# Side-chain edits in a minibinder against a Gordonia nucleotidyl transferase

The starting design, a minibinder of 94 residues, had no reliably predicted position on its target, a Gordonia nucleotidyl transferase of the AbiEii/AbiGii toxin family. All structures and binding effects described here were computed, and none was measured. Each new design was compared with the best so far, termed the parent.

Target sequence: MAYASEEAFRAGLKARLSAEARTSRFSRDELAQTVTLQLFLARLFRSPDADQWILTGGTALQFRAPTQARPTADADLATRLDAEHMQHSLRQAAHPGPGDFGEFDITITATRSPGLFAGRIRYNIAGQRFSDATLDLATHREMLLPPNQCELH

Starting design: MERSYKILLAYPFSDDDDERLALFIYYDEDKGRINVSYSPSSSPDPKDISSISREEFQKKFPLDKEFLSRESFSEGEIVDLIFYFLRNLSKLSQ

The two are predicted to dock like this:
Amino acid sequence: MAYASEEAFRAGLKARLSAEARTSRFSRDELAQTVTLQLFLARLFRSPDADQWILTGGTALQFRAPTQARPTADADLATRLDAEHMQHSLRQAAHPGPGDFGEFDITITATRSPGLFAGRIRYNIAGQRFSDATLDLATHREMLLPPNQCELH
Amino acid sequence: MERSYKILLAYPFSDDDDERLALFIYYDEDKGRINVSYSPSSSPDPKDISSISREEFQKKFPLDKEFLSRESFSEGEIVDLIFYFLRNLSKLSQ
């Protein structure tokens, strides 16, 4: 769907969420958090640093077994970058590019465990808060091999 | 140099074996096409991805050279992908 303005995108997204929530087992708030997380991940994995990141974690089960999965508003990310470059990479990915309407604000906080951080991403459209999501961030990690392929023909 | 593929959409999940997984829709530069796969390594077989209808996916998101050559997608297009996957992946549990 192509949108003419930030306001049109916000209105369209809100209408789309209301429509999806009527037939979804997820609440409107859970859908909004999922959209927020996925929009950020799309920016990250299209960014120049995309090959430094991998999605990990135990909350993704809902897509393999959707009726057994729990809703999630967080993602586990691993990177070979150190803490300074990890923060730079995330903040660069948060900036809108061509075709982006919303803006992300990112807060990154160290945990008690070395190399582990908590991130909070807040998504704003046309100056209004849409939703937020959280990231669990692990730095200094060896990258895994490229994903197994499942081709679309 | 760039890696041989470009991730278009990533959707996090894990399985019962504590393996960390993500559903990727990515552009394979070496093959010039979109792939759908799991990551990371010791994950289950990507069978769950194979039950998403390619024909239905292509009705909404044509996989042509113009689409595959893009460096960016509008947020409206990404939202369309998100809701498409949420609807279609839930069918796998039936």
């Amino acid at each position: 769907m192509a949108y003419a303005s930030e306001e049109a995108f916000r209105a369209g997204l809100k209408a789309r969420l209301s429509a999806e929530a009527r037939t979804s087992r997820f609440s409107r708030d859970e859908l909004a958090q999922t959209v927020t997380l996925q929009l950020f991940l799309a920016r990250l994995f299209r960014s120049p640093d995309a090959d430094q990141w991998i999605l990990t974690g135990g909350t993704a089960l809902q897509f393999r077994a959707p009726t057994q999965a729990r809703p999630t508003a967080d993602a586990d990310l691993a990177t070979r970058l150190d803490a300074e470059h990890m923060q730079h990479s995330l903040r660069q990915a948060a900036h809108p590019g061509p075709g982006d309407f919303g803006e992300f604000d990112i807060t990154i906080t160290a945990t008690r465990s070395p190399g582990l951080f908590a991130g909070r991403i807040r998504y704003n459209i046309a100056g209004q808060r849409f939703s937020d999501a959280t990231l669990d961030l692990a730095t200094h990690r060896e990258m895994l091999l490229p994903p197994n392929q499942c081709e679309l023909h | 140099m760039e890696r041989s593929y470009k991730i278009l959409l990533a959707y996090p999940f894990s399985d019962d074996d504590d393996e960390r997984l993500a559903l990727f829709i990515y552009y394979d530069e070496d093959k010039g096409r979109i792939n759908v796969s799991y990551s990371p390594s010791s994950s289950p077989d990507p069978k769950d991805i194979s039950s998403i209808s390619r024909e239905e996916f292509q009705k909404k998101f044509p996989l042509d050279k113009e689409f595959l050559s893009r460096e960016s997608f509008s947020e409206g297009e990404i939202v369309d992908l998100i809701f498409y996957f949420l609807r279609n992946l839930s069918k796998l549990s039936q």

## 1. D15E+I34A

The model suggested that D15E+I34A left affinity about where it was. The binder's Glu15, a loop residue slightly longer than the original aspartate, only grazed the target's Arg25, and its Ala34, in the third strand, made no lasting contact. Neither appeared to offer an anchor, and the starting design remained the parent.

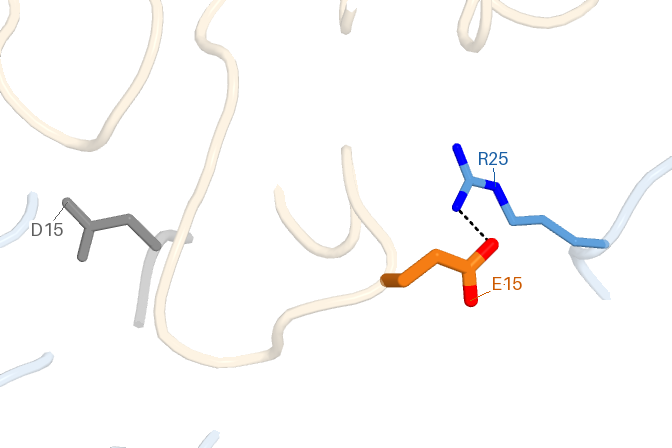
D15E near the target's Arg25, with the old binder laid onto the new pose, the old side chain in gray, the new one in orange and target residues in blue. Dashes in these pictures mark polar contacts in a single prediction; the discussion ignores those that don't recur across predictions.

## 2. Y11F+S74I

Introduced into the binder, Y11F+S74I improved the predicted affinity. Where the parent had no dependable placement, the binder's first strand now set Phe11 against the target's Gln38, and its loop residue Ile74 rested on the target's Ala2. Both edits removed a hydroxyl group, which may have made these surfaces easier to bury, although their contributions could not be separated. Both were carried forward.

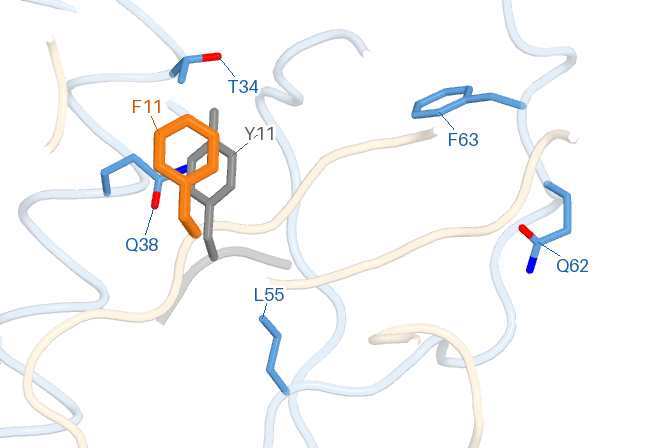
Y11F with the target's Thr34, Gln38, Leu55, Gln62 and Phe63.

## 3. E75L+I82E

E75L+I82E seemed to diminish computed affinity greatly, and the binder could no longer be placed with confidence. In the parent's third helix, Glu75 had formed a salt bridge with the target's Arg43 and a hydrogen bond to its Phe101 backbone, despite the like charge of Asp100 nearby. The binder's Ile82 had lain against the target's Val35, Gln38 and Leu39. Leucine could not supply those polar bonds, while glutamate brought charge to a largely nonpolar patch. Either might explain the loss, and the pair was discarded.

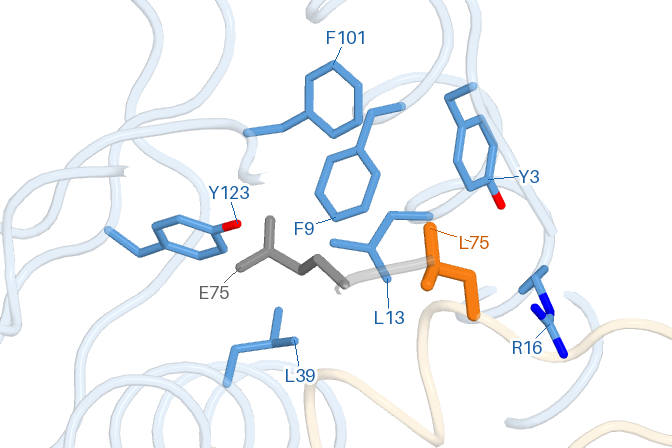
E75L, with the variant laid onto the earlier pose, near the target's Phe9, Arg16, Leu39 and Phe101.

## 4. F11K+R33Q

F11K+R33Q left the design a far weaker binder in prediction, again without a settled position. The binder's Phe11 had packed against the target's Gln38, and its Arg33, in the third strand, had paired with the target's Glu151. Lysine replaced a flat ring with a flexible, charged chain, and neutral glutamine could not keep the salt bridge. Which mattered more was unresolved, and neither was kept.

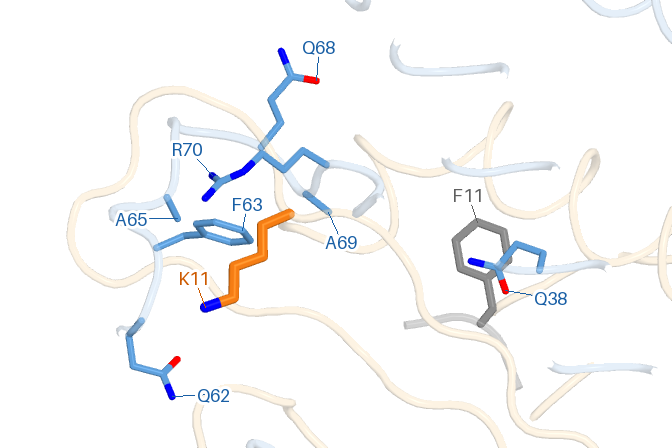
F11K, with the variant laid onto the earlier pose, near the target's Gln38, Gln62, Phe63 and Arg70.

## 5. N35E

With N35E present, the binder's hold on the target was expected to tighten. Asn35, in the binder's third strand, had only brushed the target's Gln149, Cys150 and Glu151, and Glu35 had no persistent contact. Elsewhere, the binder's Arg3 gained a hydrogen bond to the target's Trp53 backbone, while its Ile78 left the target's Arg46. The local contacts did not explain the gain. This design became the parent.

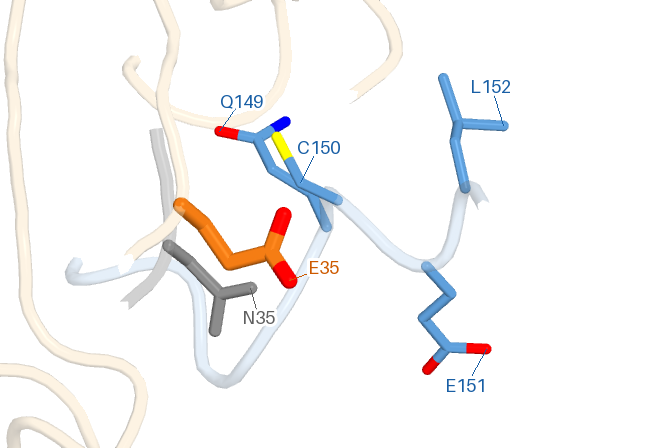
N35E beside the target's Gln149, Cys150, Glu151 and Leu152.

## 6. S37R

For S37R, the predicted binding outlook was positive. Neither serine nor arginine at this third-strand position engaged the target steadily, but the binder shifted. Its Asp16 gained a hydrogen bond to the target's Thr67, and its Glu19 packed on the target's Ala60 and bonded to that residue's backbone, while its Pro12 left the target's Leu55. The benefit therefore seemed indirect, and the edit was retained.

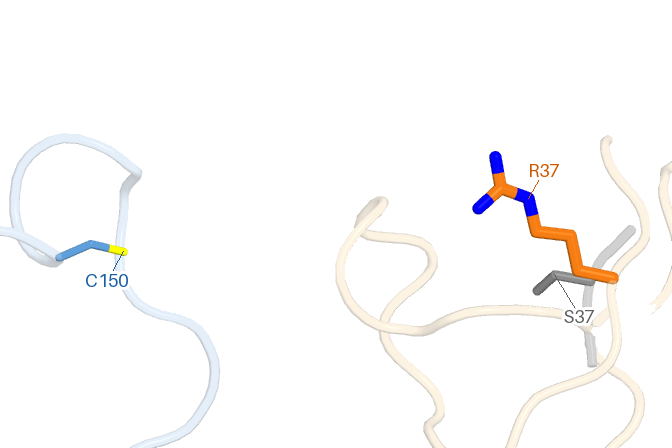
S37R near the target's Cys150.

## 7. S93N

The model suggested that S93N left affinity far lower than before. Near the end of the binder's third helix, Ser93 had hydrogen-bonded to the target backbone at Thr67, Gln68 and Ala69. Asn93 lay against the target's Pro66 instead, and the binder's Pro12 lost its backbone bond to the target's Thr72. The larger amide probably could not sit as close to this loop, and serine was kept.

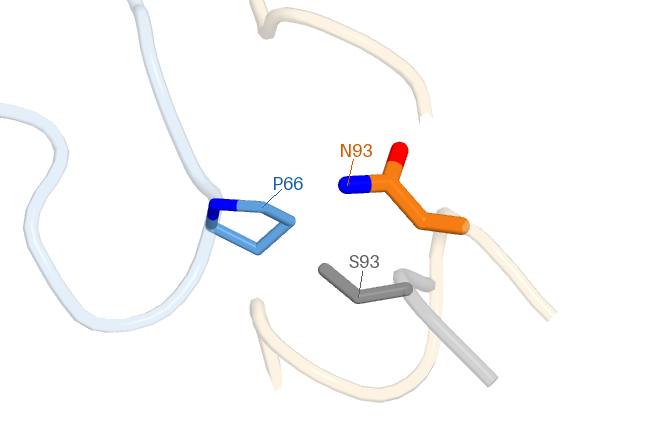
S93N by the target's Pro66, with the old binder laid onto the new pose.

## 8. S90E

S90E compromised the predicted affinity. Ser90, in the binder's third helix, had made no stable contact, and Glu90 merely skimmed the target's Arg25 and Phe26 without forming a salt bridge. The binder also lost the hydrogen bonds from Pro12 to the target's Thr72 and from Asp16 to the target's Thr67. New packing elsewhere apparently did not compensate, and the parent stood.

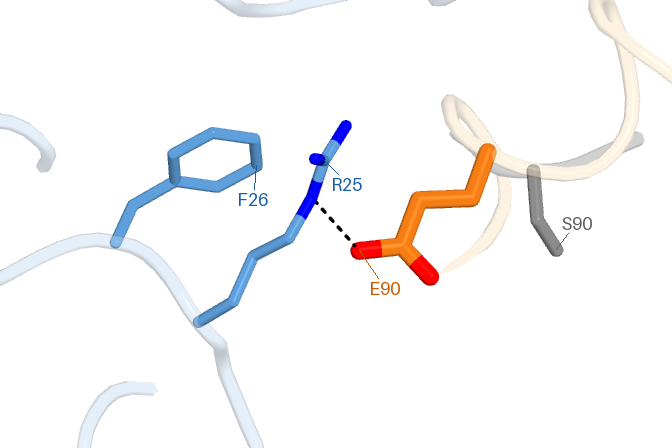
S90E near the target's Arg25 and Phe26.

## 9. A10V

A10V seemed to diminish modelled affinity sharply. In the binder's first strand, Ala10 had rested on the target's Phe45, and Val10 reached Leu41 and Leu55 as well. However, the binder moved, losing hydrogen bonds from Pro12 to the target's Thr72 and from Ser42 to the target's Leu55 backbone. The branched side chain may have acted as a wedge, and it was not adopted.

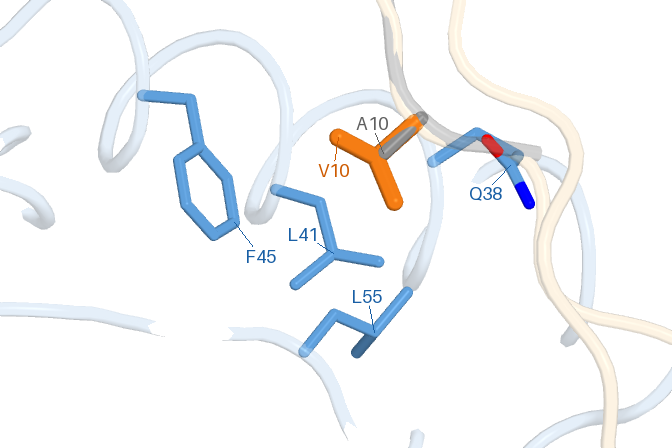
A10V among the target's Gln38, Leu41, Phe45 and Leu55.

## 10. S14E+D16P

S14E+D16P left the design a stronger predicted binder. In the binder's first strand, Glu14 preserved the backbone pairing with the target's Arg70 and exchanged serine's additional hydrogen bond for packing on Arg70 and Thr72. In the following binder loop, Pro16 gave up aspartate's bond to the target's Thr67 but lay along Pro66, Thr67 and Gln68. Broader packing and a stiffer loop may have outweighed the lost bonds, though neither edit was tested alone. Both passed into the new parent.

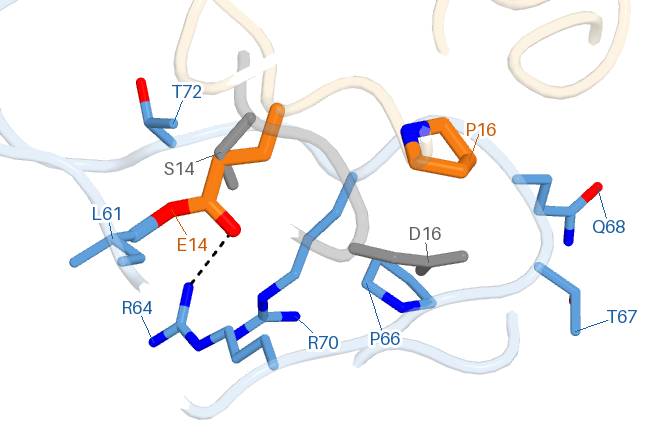
S14E+D16P with the target's Pro66, Thr67, Gln68, Arg70 and Thr72.

## 11. A10V

With A10V present in this parent, the binder's hold was expected to loosen greatly. The binder's Ala10 had only lightly touched the target's Gln38, Leu41, Phe45 and Leu55. Val10 packed on the nonpolar members of that group and bonded through its backbone to Gln38. Yet the binder's Pro40 and Ser42 lost their backbone pairing with the target's Gly57 and Leu55, respectively. Local packing again seemed to come at the expense of bonds elsewhere, so alanine stayed.

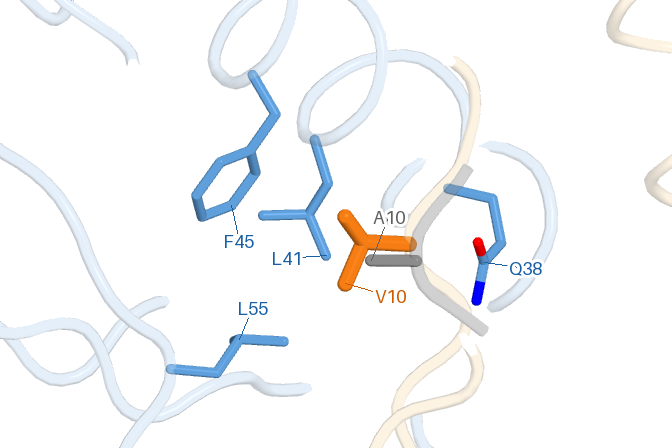
A10V beside the target's Gln38, Leu41, Phe45 and Leu55.

## 12. G76F

The computed binding outlook for G76F was strongly negative. Gly76, in the binder's third helix, had sat just within reach of the target's Met1 and Tyr3. Phe76 found no regular partner, and the binder shifted, withdrawing Pro12 from the target's Gln38 and Pro16 from its Thr67 and Gln68. There was probably too little room for a ring, and the edit was dropped.

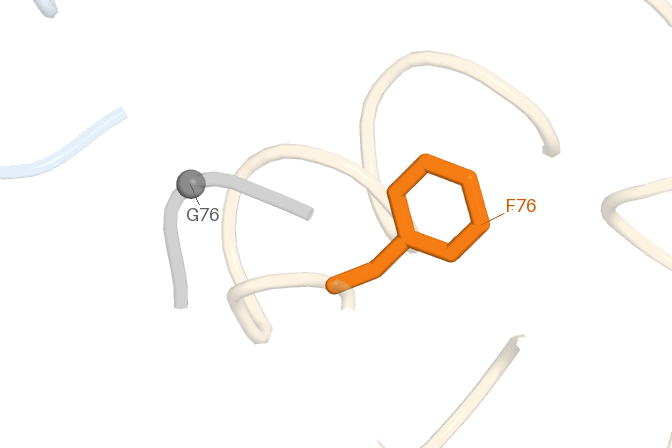
G76F, with the old binder laid onto the new pose and no target residue close enough to draw.

## 13. S93N

The model suggested that S93N also left this parent's affinity far lower. Here the binder's Ser93 had simply packed on the target's Ala69, whereas Asn93 made only glancing contact with Pro66 and Thr67. The binder shifted, and its Pro12 left the target's Gln38. Since serine had no hydrogen bonds to the target in this parent, size was the better explanation for both results. The parent was unchanged.

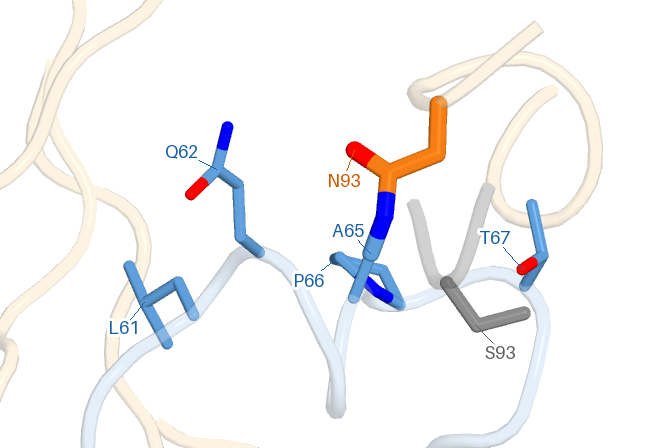
S93N near the target's Ala65, Pro66 and Thr67, with the old binder laid onto the new pose.

## 14. I7V

Introduced into the binder's first strand, I7V severely compromised the predicted affinity. Val7 packed on the target's Phe45, as Ile7 had, but the binder shifted and lost the backbone pairing of Pro40 and Ser42 with the target's Gly57 and Leu55. Isoleucine's extra carbon may have maintained the spacing that this pairing required, and isoleucine was retained.

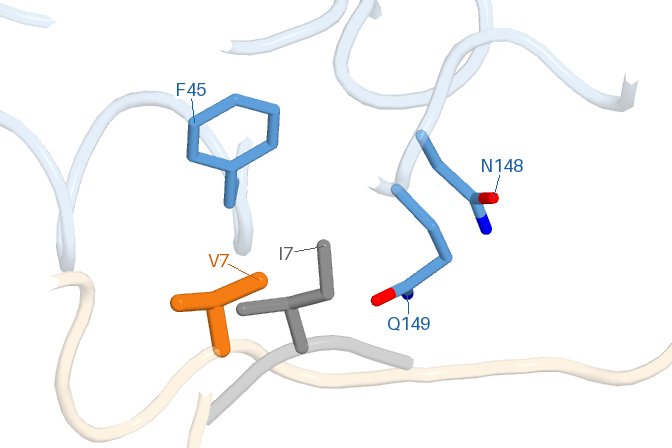
I7V with the target's Phe45, Asn148 and Gln149.

## 15. D15G+Q58Y

D15G+Q58Y seemed to diminish computed affinity greatly. Neither the binder's loop position 15 nor its first-helix position 58 held a steady target contact, before or after. The binder nevertheless moved, its Pro12 leaving the target's Gln38 and Leu41, and its Pro16 leaving the target's Thr67. Glycine may have loosened the loop, but the contacts did not identify a cause, and both edits were discarded.

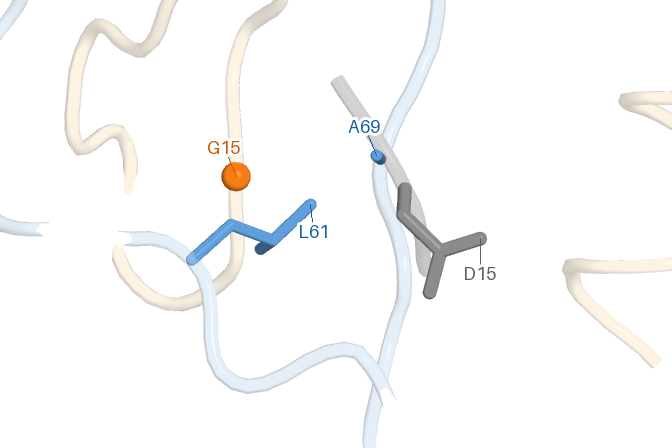
D15G near the target's Leu61 and Ala69, with the old binder laid onto the new pose.

## 16. G76K

G76K left the design a far weaker predicted binder. Where the binder's Gly76 had hardly met the target's Met1 and Tyr3, Lys76 packed on Ala2 and Tyr3. As with phenylalanine at this position, the binder's Pro12 came away from the target's Gln38. Bulk, whether aromatic or charged, thus seemed to disturb the wider fit, and glycine was kept.

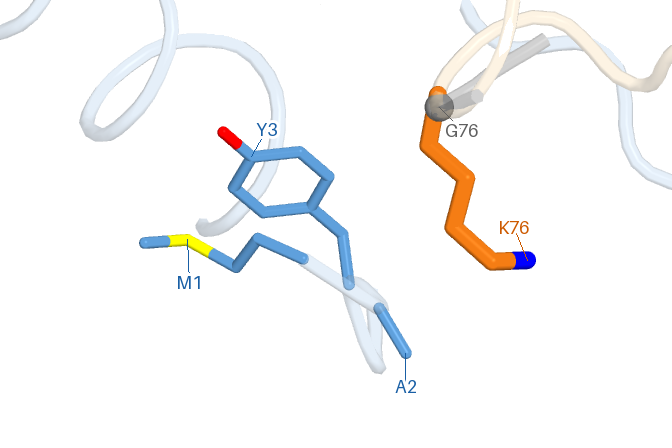
G76K beside the target's Met1, Ala2 and Tyr3.

## What the predictions favored

Design 10 was the best overall, carrying Y11F+S14E+D16P+N35E+S37R+S74I. It had a confidently modelled interface and was predicted to bind far better than the starting design.

Final design: MERSYKILLAFPFEDPDDERLALFIYYDEDKGRIEVRYSPSSSPDPKDISSISREEFQKKFPLDKEFLSRESFIEGEIVDLIFYFLRNLSKLSQ

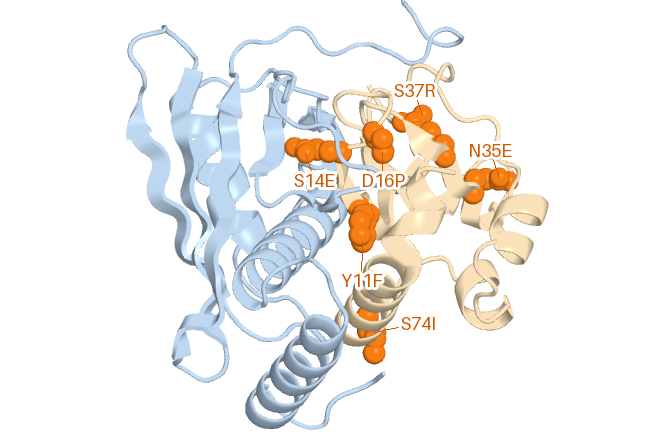
The final complex, with the target in pale blue, the binder in pale orange and side chains that differ from the start as orange spheres.

The binder's third helix supplied a broad nonpolar face. Its Val79, Ile82, Phe83, Leu86 and Leu89 covered a target surface that included Phe9, Leu13, Leu31, Val35, Leu39 and Pro71. Acidic residues bordered this face, with the binder's Glu75 and Asp80 pairing with the target's Arg43 and Arg16, respectively. Separately, the binder's Arg20 paired with the target's Asp74 and Asp76. Most of these positions were never edited, so their importance was inferred from contacts alone.

The predictions also favored backbone pairing, from the binder's Glu14 to the target's Arg70 and from its Pro40 and Ser42 to the target's Gly57 and Leu55. The preferred binder had isoleucine at 7 against the target's Phe45, phenylalanine at 11 and proline at 12 against Gln38, proline at 16 along the Pro66 loop, and isoleucine at 74 against Ala2. Its Glu35 and Arg37 appeared to help indirectly.

Finally, the predictions favored keeping the binder's Ala10, Gly76, Ser90 and Ser93 small, and argued against shortening Ile7. The paired edits that removed a salt bridge while adding charge at a packing position were also predicted to be costly. Above all, the models disfavored bulk that gained local contact at the expense of the hydrogen bonds and packing that seated the rest of the binder.